# Side-chain swaps in a minibinder against a PUA domain-containing protein

The target is a PUA domain-containing protein from Nanoarchaeota.

Target sequence: MKSLDKKSRKNLIEILKNNYKIECEKLKNENIFLDEENNIYIYNNIPIAFIKDNKIYPTIFLINECETNMNYIKVNIGAKEKILNGADVFRPGIIEFSDFKKDEIILIISEDDKLLAIGRALYDSNDAIKMEKGKIIENIHYYGDKITKYYLNKIKN

Starting binder: QEEDEEGEFTEAQIGEIFIGFQDVESEEELEAYLEDLRRRYGAENVEAFFPEEFLRSFRRRLRRR

In silico complex, binder last:
Amino acid sequence: MKSLDKKSRKNLIEILKNNYKIECEKLKNENIFLDEENNIYIYNNIPIAFIKDNKIYPTIFLINECETNMNYIKVNIGAKEKILNGADVFRPGIIEFSDFKKDEIILIISEDDKLLAIGRALYDSNDAIKMEKGKIIENIHYYGDKITKYYLNKIKN
Amino acid sequence: QEEDEEGEFTEAQIGEIFIGFQDVESEEELEAYLEDLRRRYGAENVEAFFPEEFLRSFRRRLRRR
Repeated sequence: MKSLDKKSRKNLIEILKNNYKIECEKLKNENIFLDEENNIYIYNNIPIAFIKDNKIYPTIFLINECETNMNYIKVNIGAKEKILNGADVFRPGIIEFSDFKKDEIILIISEDDKLLAIGRALYDSNDAIKMEKGKIIENIHYYGDKITKYYLNKIKN
Repeated sequence: QEEDEEGEFTEAQIGEIFIGFQDVESEEELEAYLEDLRRRYGAENVEAFFPEEFLRSFRRRLRRR
């Protein structure tokens, strides 16, 4: 695990702000570490971002710590359990869309307003809303996944 | 044998535990939730489950409300 240099820390913060609308004042003057083996960025023992397919993504734990204005879908209760097991989101499970574009990372929120996961939009929301079936959102990171287990295991002892 | 990976919690249990905090709106509700978890899973398991910073950060958020 290596502490980020000043340039790398600024780059991460800029990505979070510009690509994900996440603004976090606490990150600016604090050490951020990269676990290069697991491709996870860590701030104050919290995994805040991760690298997948050469792209940086925020964690749901960072989203809980900072002000965000991310777009979203809302899913029915029947979809909740599947999403928490890593399933992608299909059109019939979606009951509400915010306004997002293809490839945007968005929040997956349950009908009772619980954040479940983040995912990648496979269509513009305007196109997805017209569909009757098919995969709409790729599940990227959800409560209970490998990153969640990493968080729990790193402080085990 | 059960799917025990040293953590004593399944992936689904971990997810549901974290999501349950989203219903907690006061310190009183937090203590009730933690007590419910202890009853269901055992006090030692619950104590070992949460990263120290998670609960501390969560309590700070409750106070801001």

However plausible, the structures and binding effects described here are computed predictions, not measurements.

## Step 1: E11D

Taken alone, E11D is predicted to bind about as tightly as the starting design, which remains the incumbent. In binder helix 1, the shorter Asp11 keeps the salt bridge to target Lys149 but loses the hydrogen bond to Tyr142. Charge may matter more here than reach.

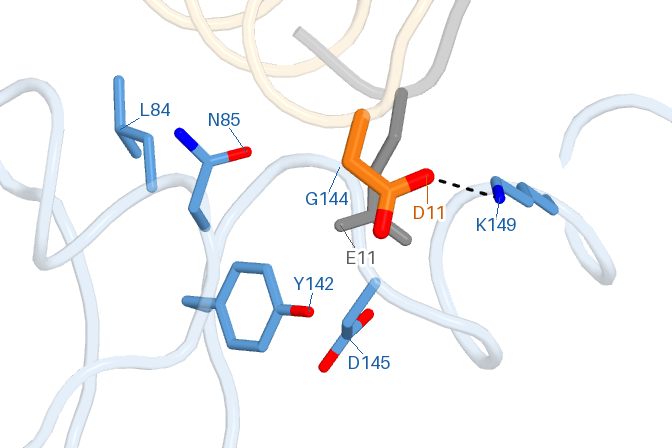
E11D near target Tyr142 and Lys149, with the old side chain gray, the new one orange and target residues blue. In every panel, a dashed line is a polar contact in that particular model; the text follows the consensus of the predictions, so the two can differ.

## Step 2: P51I

Modelled against the target, P51I shows essentially no change in affinity and is not kept. The binder's loop proline rests against target Leu152 and Ile155, while isoleucine retains only Ile155. The site appears to tolerate either nonpolar residue.

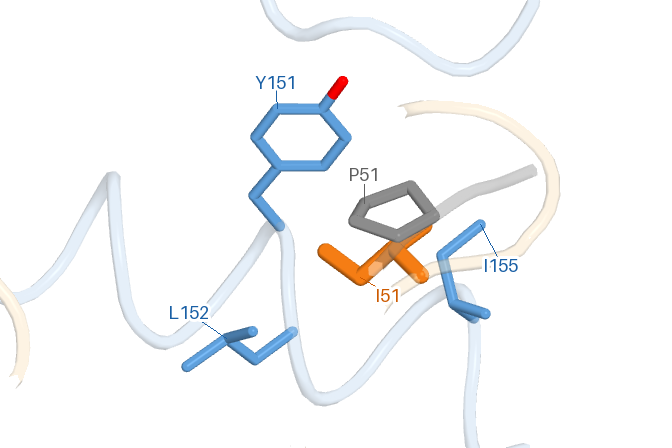
P51I beside target Tyr151, Leu152 and Ile155.

## Step 3: G15T and F54L

When G15T and F54L are introduced, the predicted complex is weaker, and both are dropped. Binder Gly15, in helix 1, grazes target Tyr143 and Gly144, while binder Phe54, in helix 4, lies against target Tyr151. The variant cannot be placed reliably. Threonine may crowd a close approach, or leucine may cover the tyrosine less well.

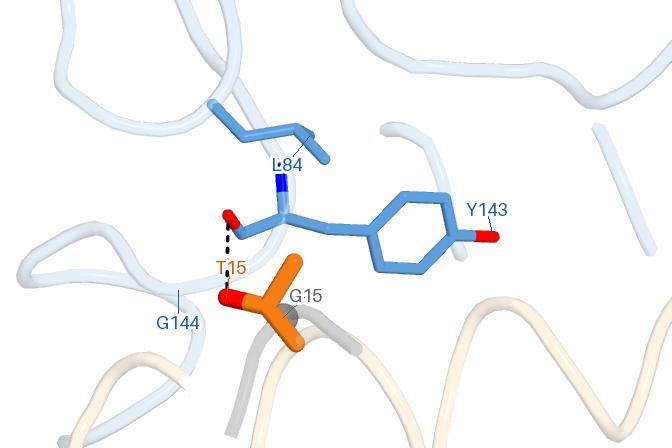
G15T near target Leu84, Tyr143 and Gly144.

## Step 4: F18Y

Given F18Y, binding is expected to diminish, so the incumbent stands. Binder Phe18, in helix 1, nestles among target Phe61, Tyr143, Thr148 and Leu152. The variant's binding geometry is uncertain, but burying a hydroxyl in this largely nonpolar pocket could be costly.

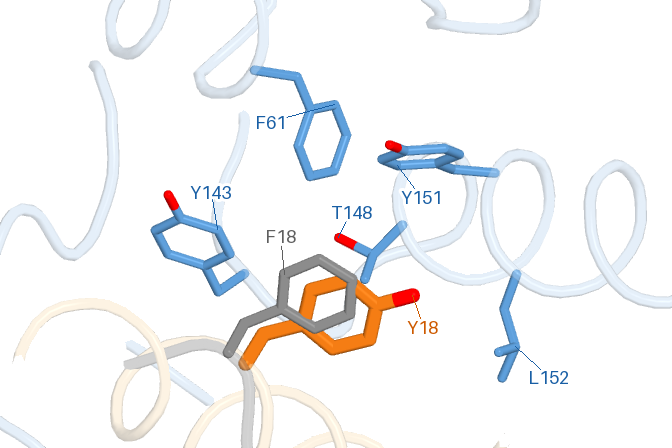
F18Y among target Phe61, Tyr143, Thr148 and Leu152.

## Step 5: E11W

E11W is a predicted affinity-reducing swap and is discarded. Binder Glu11 hydrogen-bonds to target Tyr142 and pairs with Lys149. No dependable structure emerges for tryptophan, whose bulky, uncharged ring cannot replace that salt bridge.

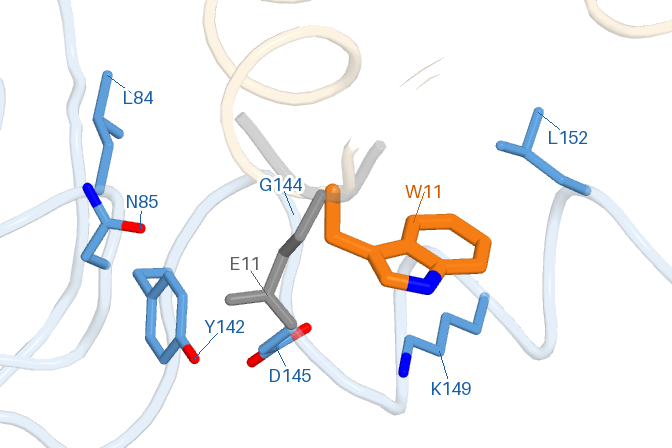
E11W near target Tyr142, Gly144 and Lys149.

## Step 6: E5G and E11F

Together, E5G and E11F are predicted to bind less tightly than the incumbent, and neither is kept. The binder's loop residue Glu5 only brushes target Lys149 and Lys156, and the variant's placement is unresolved. Losing the acid at position 11 is a plausible cause, as with tryptophan, though the glycine may contribute.

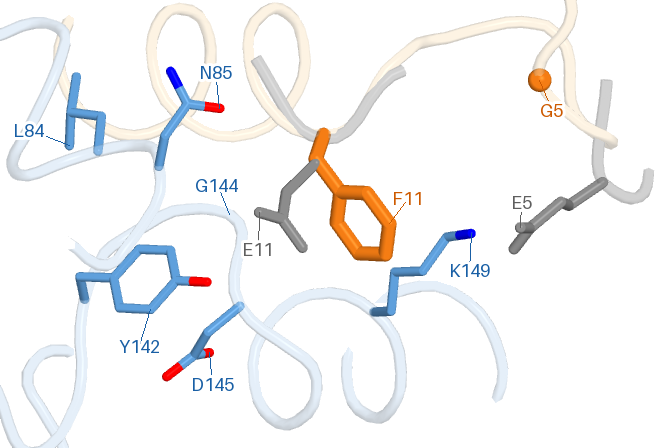
E11F and E5G, with target Tyr142, Gly144 and Lys149.

## Step 7: Q22L

Q22L shows a computed loss in affinity and is set aside. Binder Gln22, in helix 1, lies against target Lys114 and Leu115 and hydrogen-bonds to the latter's backbone. A leucine side chain cannot make that bond, which may explain the loss, although the variant has no trustworthy pose.

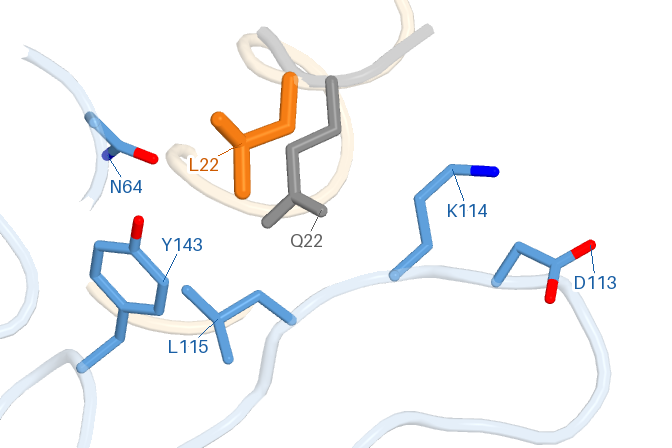
Q22L laid onto the earlier design's pose, near target Asn64, Lys114 and Leu115.

## Step 8: Q22E and D23E

With Q22E and D23E in helix 1, the modelled complex is tighter and becomes the incumbent. Binder residue 22 moves from target Lys114 and Leu115 to Asn64 and Tyr143, despite the like charge of target Glu65 nearby. Binder Glu23 preserves the aspartate's salt bridge to target Lys114. Elsewhere, binder Phe50 and Phe54 replace Phe49 against target Leu152, and binder Arg61 reaches target Ile46. The interface may settle more favorably, but neither swap can be credited alone.

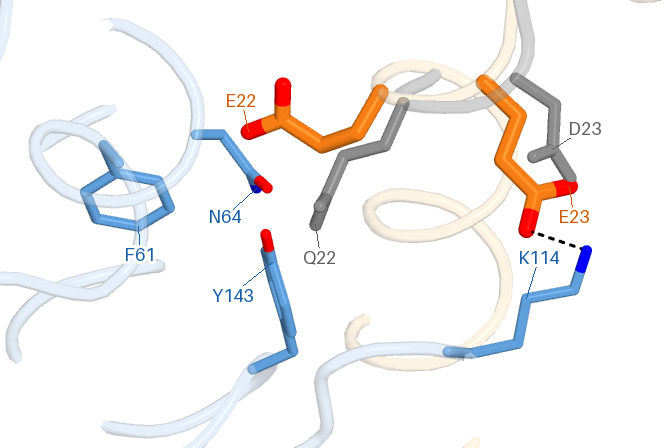
Q22E and D23E near target Asn64, Lys114 and Tyr143, with the old binder laid onto the new pose.

## Step 9: G15A and E22D

Given G15A and E22D, expected binding falls sharply, and both are dropped. No reliable pose is available. Alanine may obstruct binder Gly15's close approach to target Leu84, Tyr143 and Gly144, or aspartate may be too short to reach target Asn64 and Tyr143.

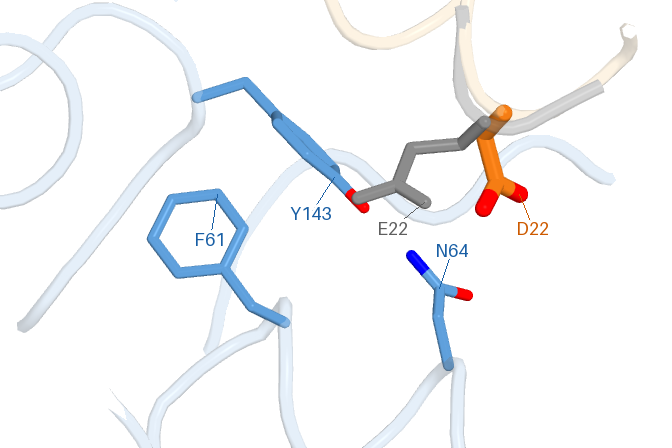
E22D laid onto the earlier design's pose, near target Phe61, Asn64 and Tyr143.

## Step 10: E22Y

E22Y is predicted to reduce affinity, so binder Glu22 stays. Tyrosine still meets target Asn64 and Tyr143 and removes the like charge near Glu65. However, binder Phe54 leaves target Leu152, and binder Arg61 loses its packing against target Ile46 and hydrogen bond to Tyr151. The ring may unsettle helix 4's fit, outweighing new contacts from binder Phe49 and Pro51.

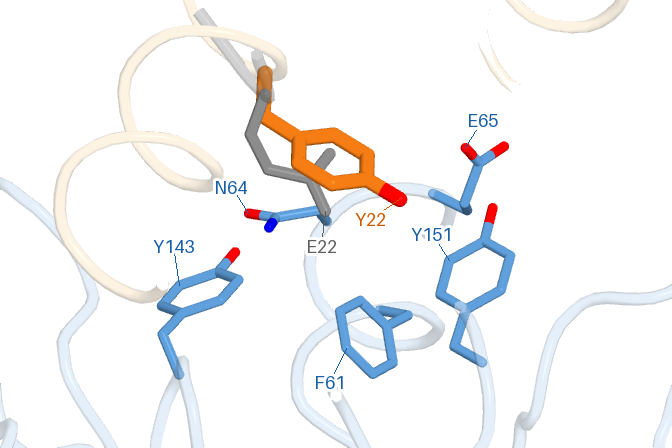
E22Y beside target Asn64, Glu65 and Tyr143.

## Step 11: F54W

Taken alone, F54W is predicted to bind more tightly than the incumbent and replaces it. Binder Trp54 keeps target Tyr151 and Leu152 while giving up Ile155, and its broader ring may cover that patch better. In helix 1, binder Ala12 now meets target Leu84, and binder Glu22 gains a hydrogen bond to target Tyr143.

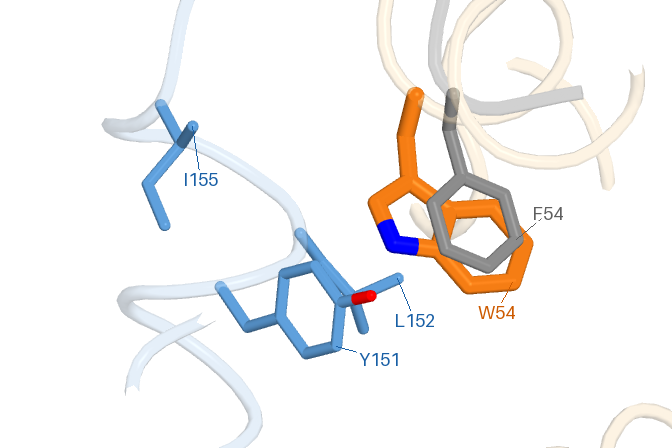
F54W beside target Tyr151, Leu152 and Ile155.

## Step 12: A12T and S57N

The A12T and S57N variant shows a computed loss in affinity and is not kept. Binder residue 12 trades target Leu84 for Glu81, while binder Asn57, in helix 4, settles against target Asn45, which serine only skimmed. Binder Glu22 loses its hydrogen bonds to target Asn64 and Tyr143, perhaps because the branched threonine displaces helix 1.

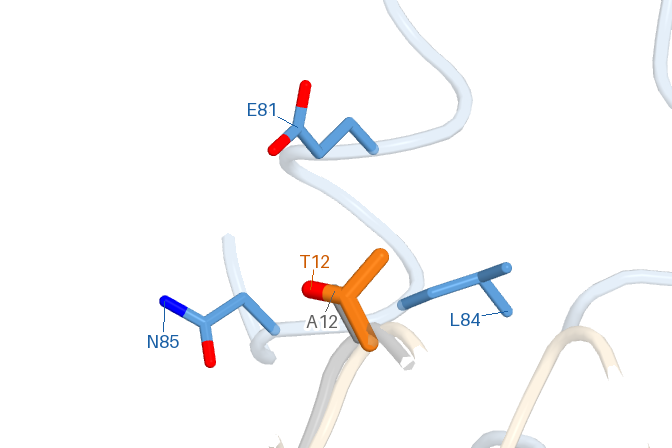
A12T near target Glu81, Leu84 and Asn85.

## Step 13: E22N and F50Y

When E22N and F50Y are introduced, the predicted complex is far weaker, and the incumbent stands. Binder Asn22 still hydrogen-bonds to target Tyr143 but loses Asn64, while the binder's loop residue 50 stays against target Leu152. Binder Arg61 and Arg65 lose their salt bridges to target Glu65. Shortening residue 22 is a plausible cause, though it is not isolated.

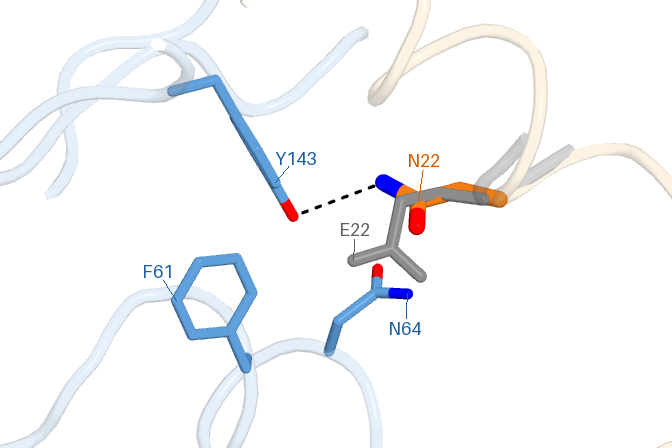
E22N near target Phe61, Asn64 and Tyr143.

## Step 14: E11D and F49Y

Given E11D and F49Y, binding is expected to improve, and both join the incumbent. Binder Asp11 keeps the bonds to target Tyr142 and Lys149 and adds packing against Asn85 and Gly144. The backbones of binder Ala12 and target Leu84 now hydrogen-bond, suggesting a closer approach, though binder Arg61 loses its salt bridge to target Glu65. Binder residue 49, in helix 3, only grazes target Leu152 before and after. E11D alone was neutral in the starting design, so the gain may depend on F49Y or the intervening swaps.

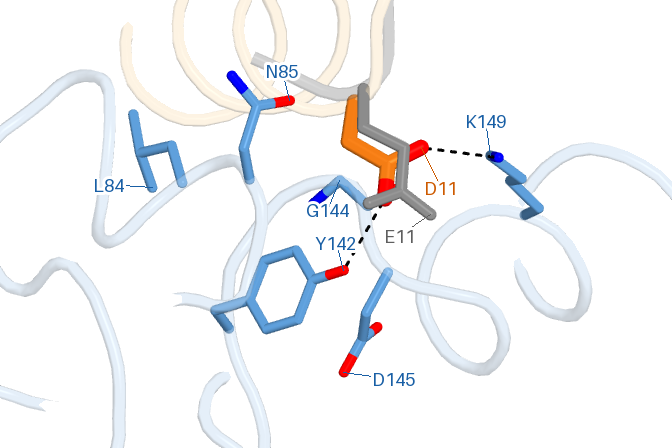
E11D among target Leu84, Asn85, Tyr142 and Lys149.

## Step 15: A32V and S57W

A32V with S57W is predicted to be affinity-neutral and is not adopted. Binder residue 32, in helix 2, has no lasting target contact either way. Unlike serine, binder Trp57 spreads across target Asn45, Ile46, Tyr151 and Ile155, and binder Arg61 regains its salt bridge. The contacts do not explain the lack of benefit.

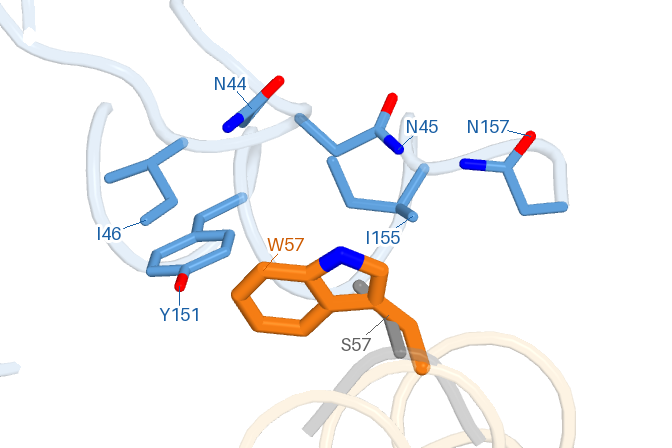
S57W beside target Asn45, Ile46, Tyr151 and Ile155.

## Step 16: E53A and S57W

Together, E53A and S57W are predicted to bind far less tightly than the incumbent and are dropped. Binder Trp57 again meets target Ile46, Tyr151 and Ile155, but binder Trp54 loses Tyr151, binder Arg61 loses Ile46, and binder Glu22 loses its hydrogen bond to target Tyr143. The new ring may compete with its neighbors. Since S57W was tolerated with A32V, removing binder Glu53, which lightly touches target Lys156, may also matter.

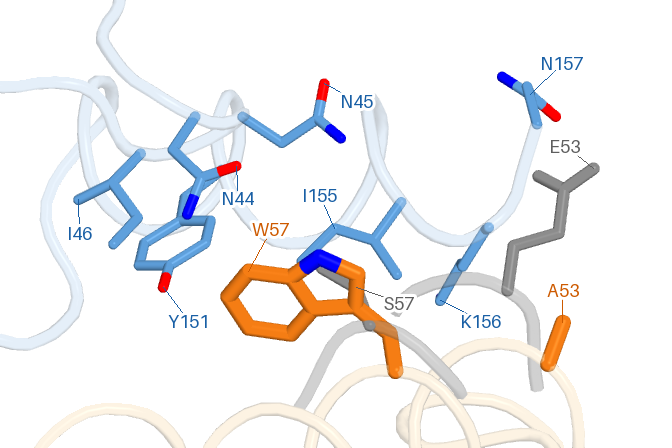
S57W and E53A near target Ile46, Tyr151, Ile155 and Lys156.

## Step 17: F18M

Modelled against the target, F18M loses affinity, so binder Phe18 stays. Methionine retains most of the pocket but misses target Phe61, and binder Glu22 loses its hydrogen bonds to target Asn64 and Tyr143. Alongside F18Y, this suggests that the pocket prefers a rigid, wholly nonpolar ring.

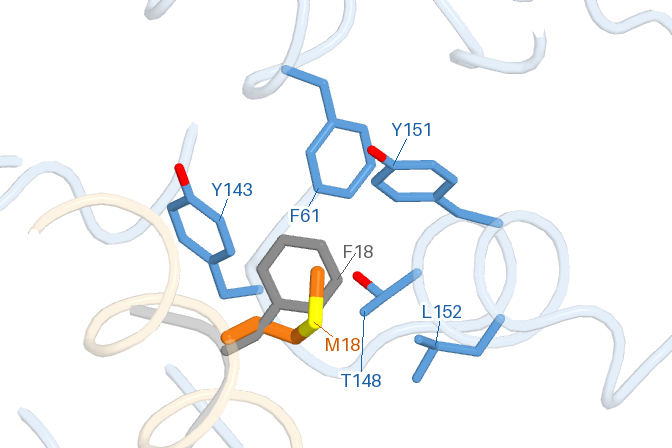
F18M among target Phe61, Tyr143, Thr148, Tyr151 and Leu152.

## The final design and what the target wants

The best design comes from step 14 and carries E11D, Q22E, D23E, F49Y and F54W. Its predicted binding is far better than the starting design's.

Final binder: QEEDEEGEFTDAQIGEIFIGFEEVESEEELEAYLEDLRRRYGAENVEAYFPEEWLRSFRRRLRRR

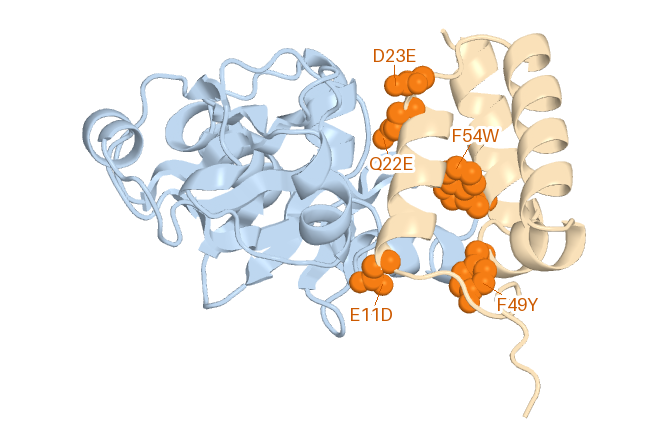
The final complex, with the target pale blue, the binder pale orange and side chains that differ from the start as orange spheres.

The predictions favor an interface built on binder helix 1, with Phe18 in the pocket lined by target Phe61, Tyr143 and Leu152, flanked by the binder's untested Ile14 and Ile19. Acids at binder positions 11, 16 and 23 pair with target Lys149, Lys80 and Lys114, respectively. Position 22 does best with a long polar side chain, here glutamate reaching target Asn64 and Tyr143. From helix 4, Trp54 covers target Tyr151 and Leu152, supported by binder Arg61.

The predictions disfavor aromatics at binder position 11, tyrosine or methionine at 18, and leucine or tyrosine at 22. Paired swaps suggest, less firmly, keeping positions 12 and 15 small, leaving 22 unshortened and retaining Glu53. Extra bulk at 57 adds contact without a predicted gain in either pairing tried.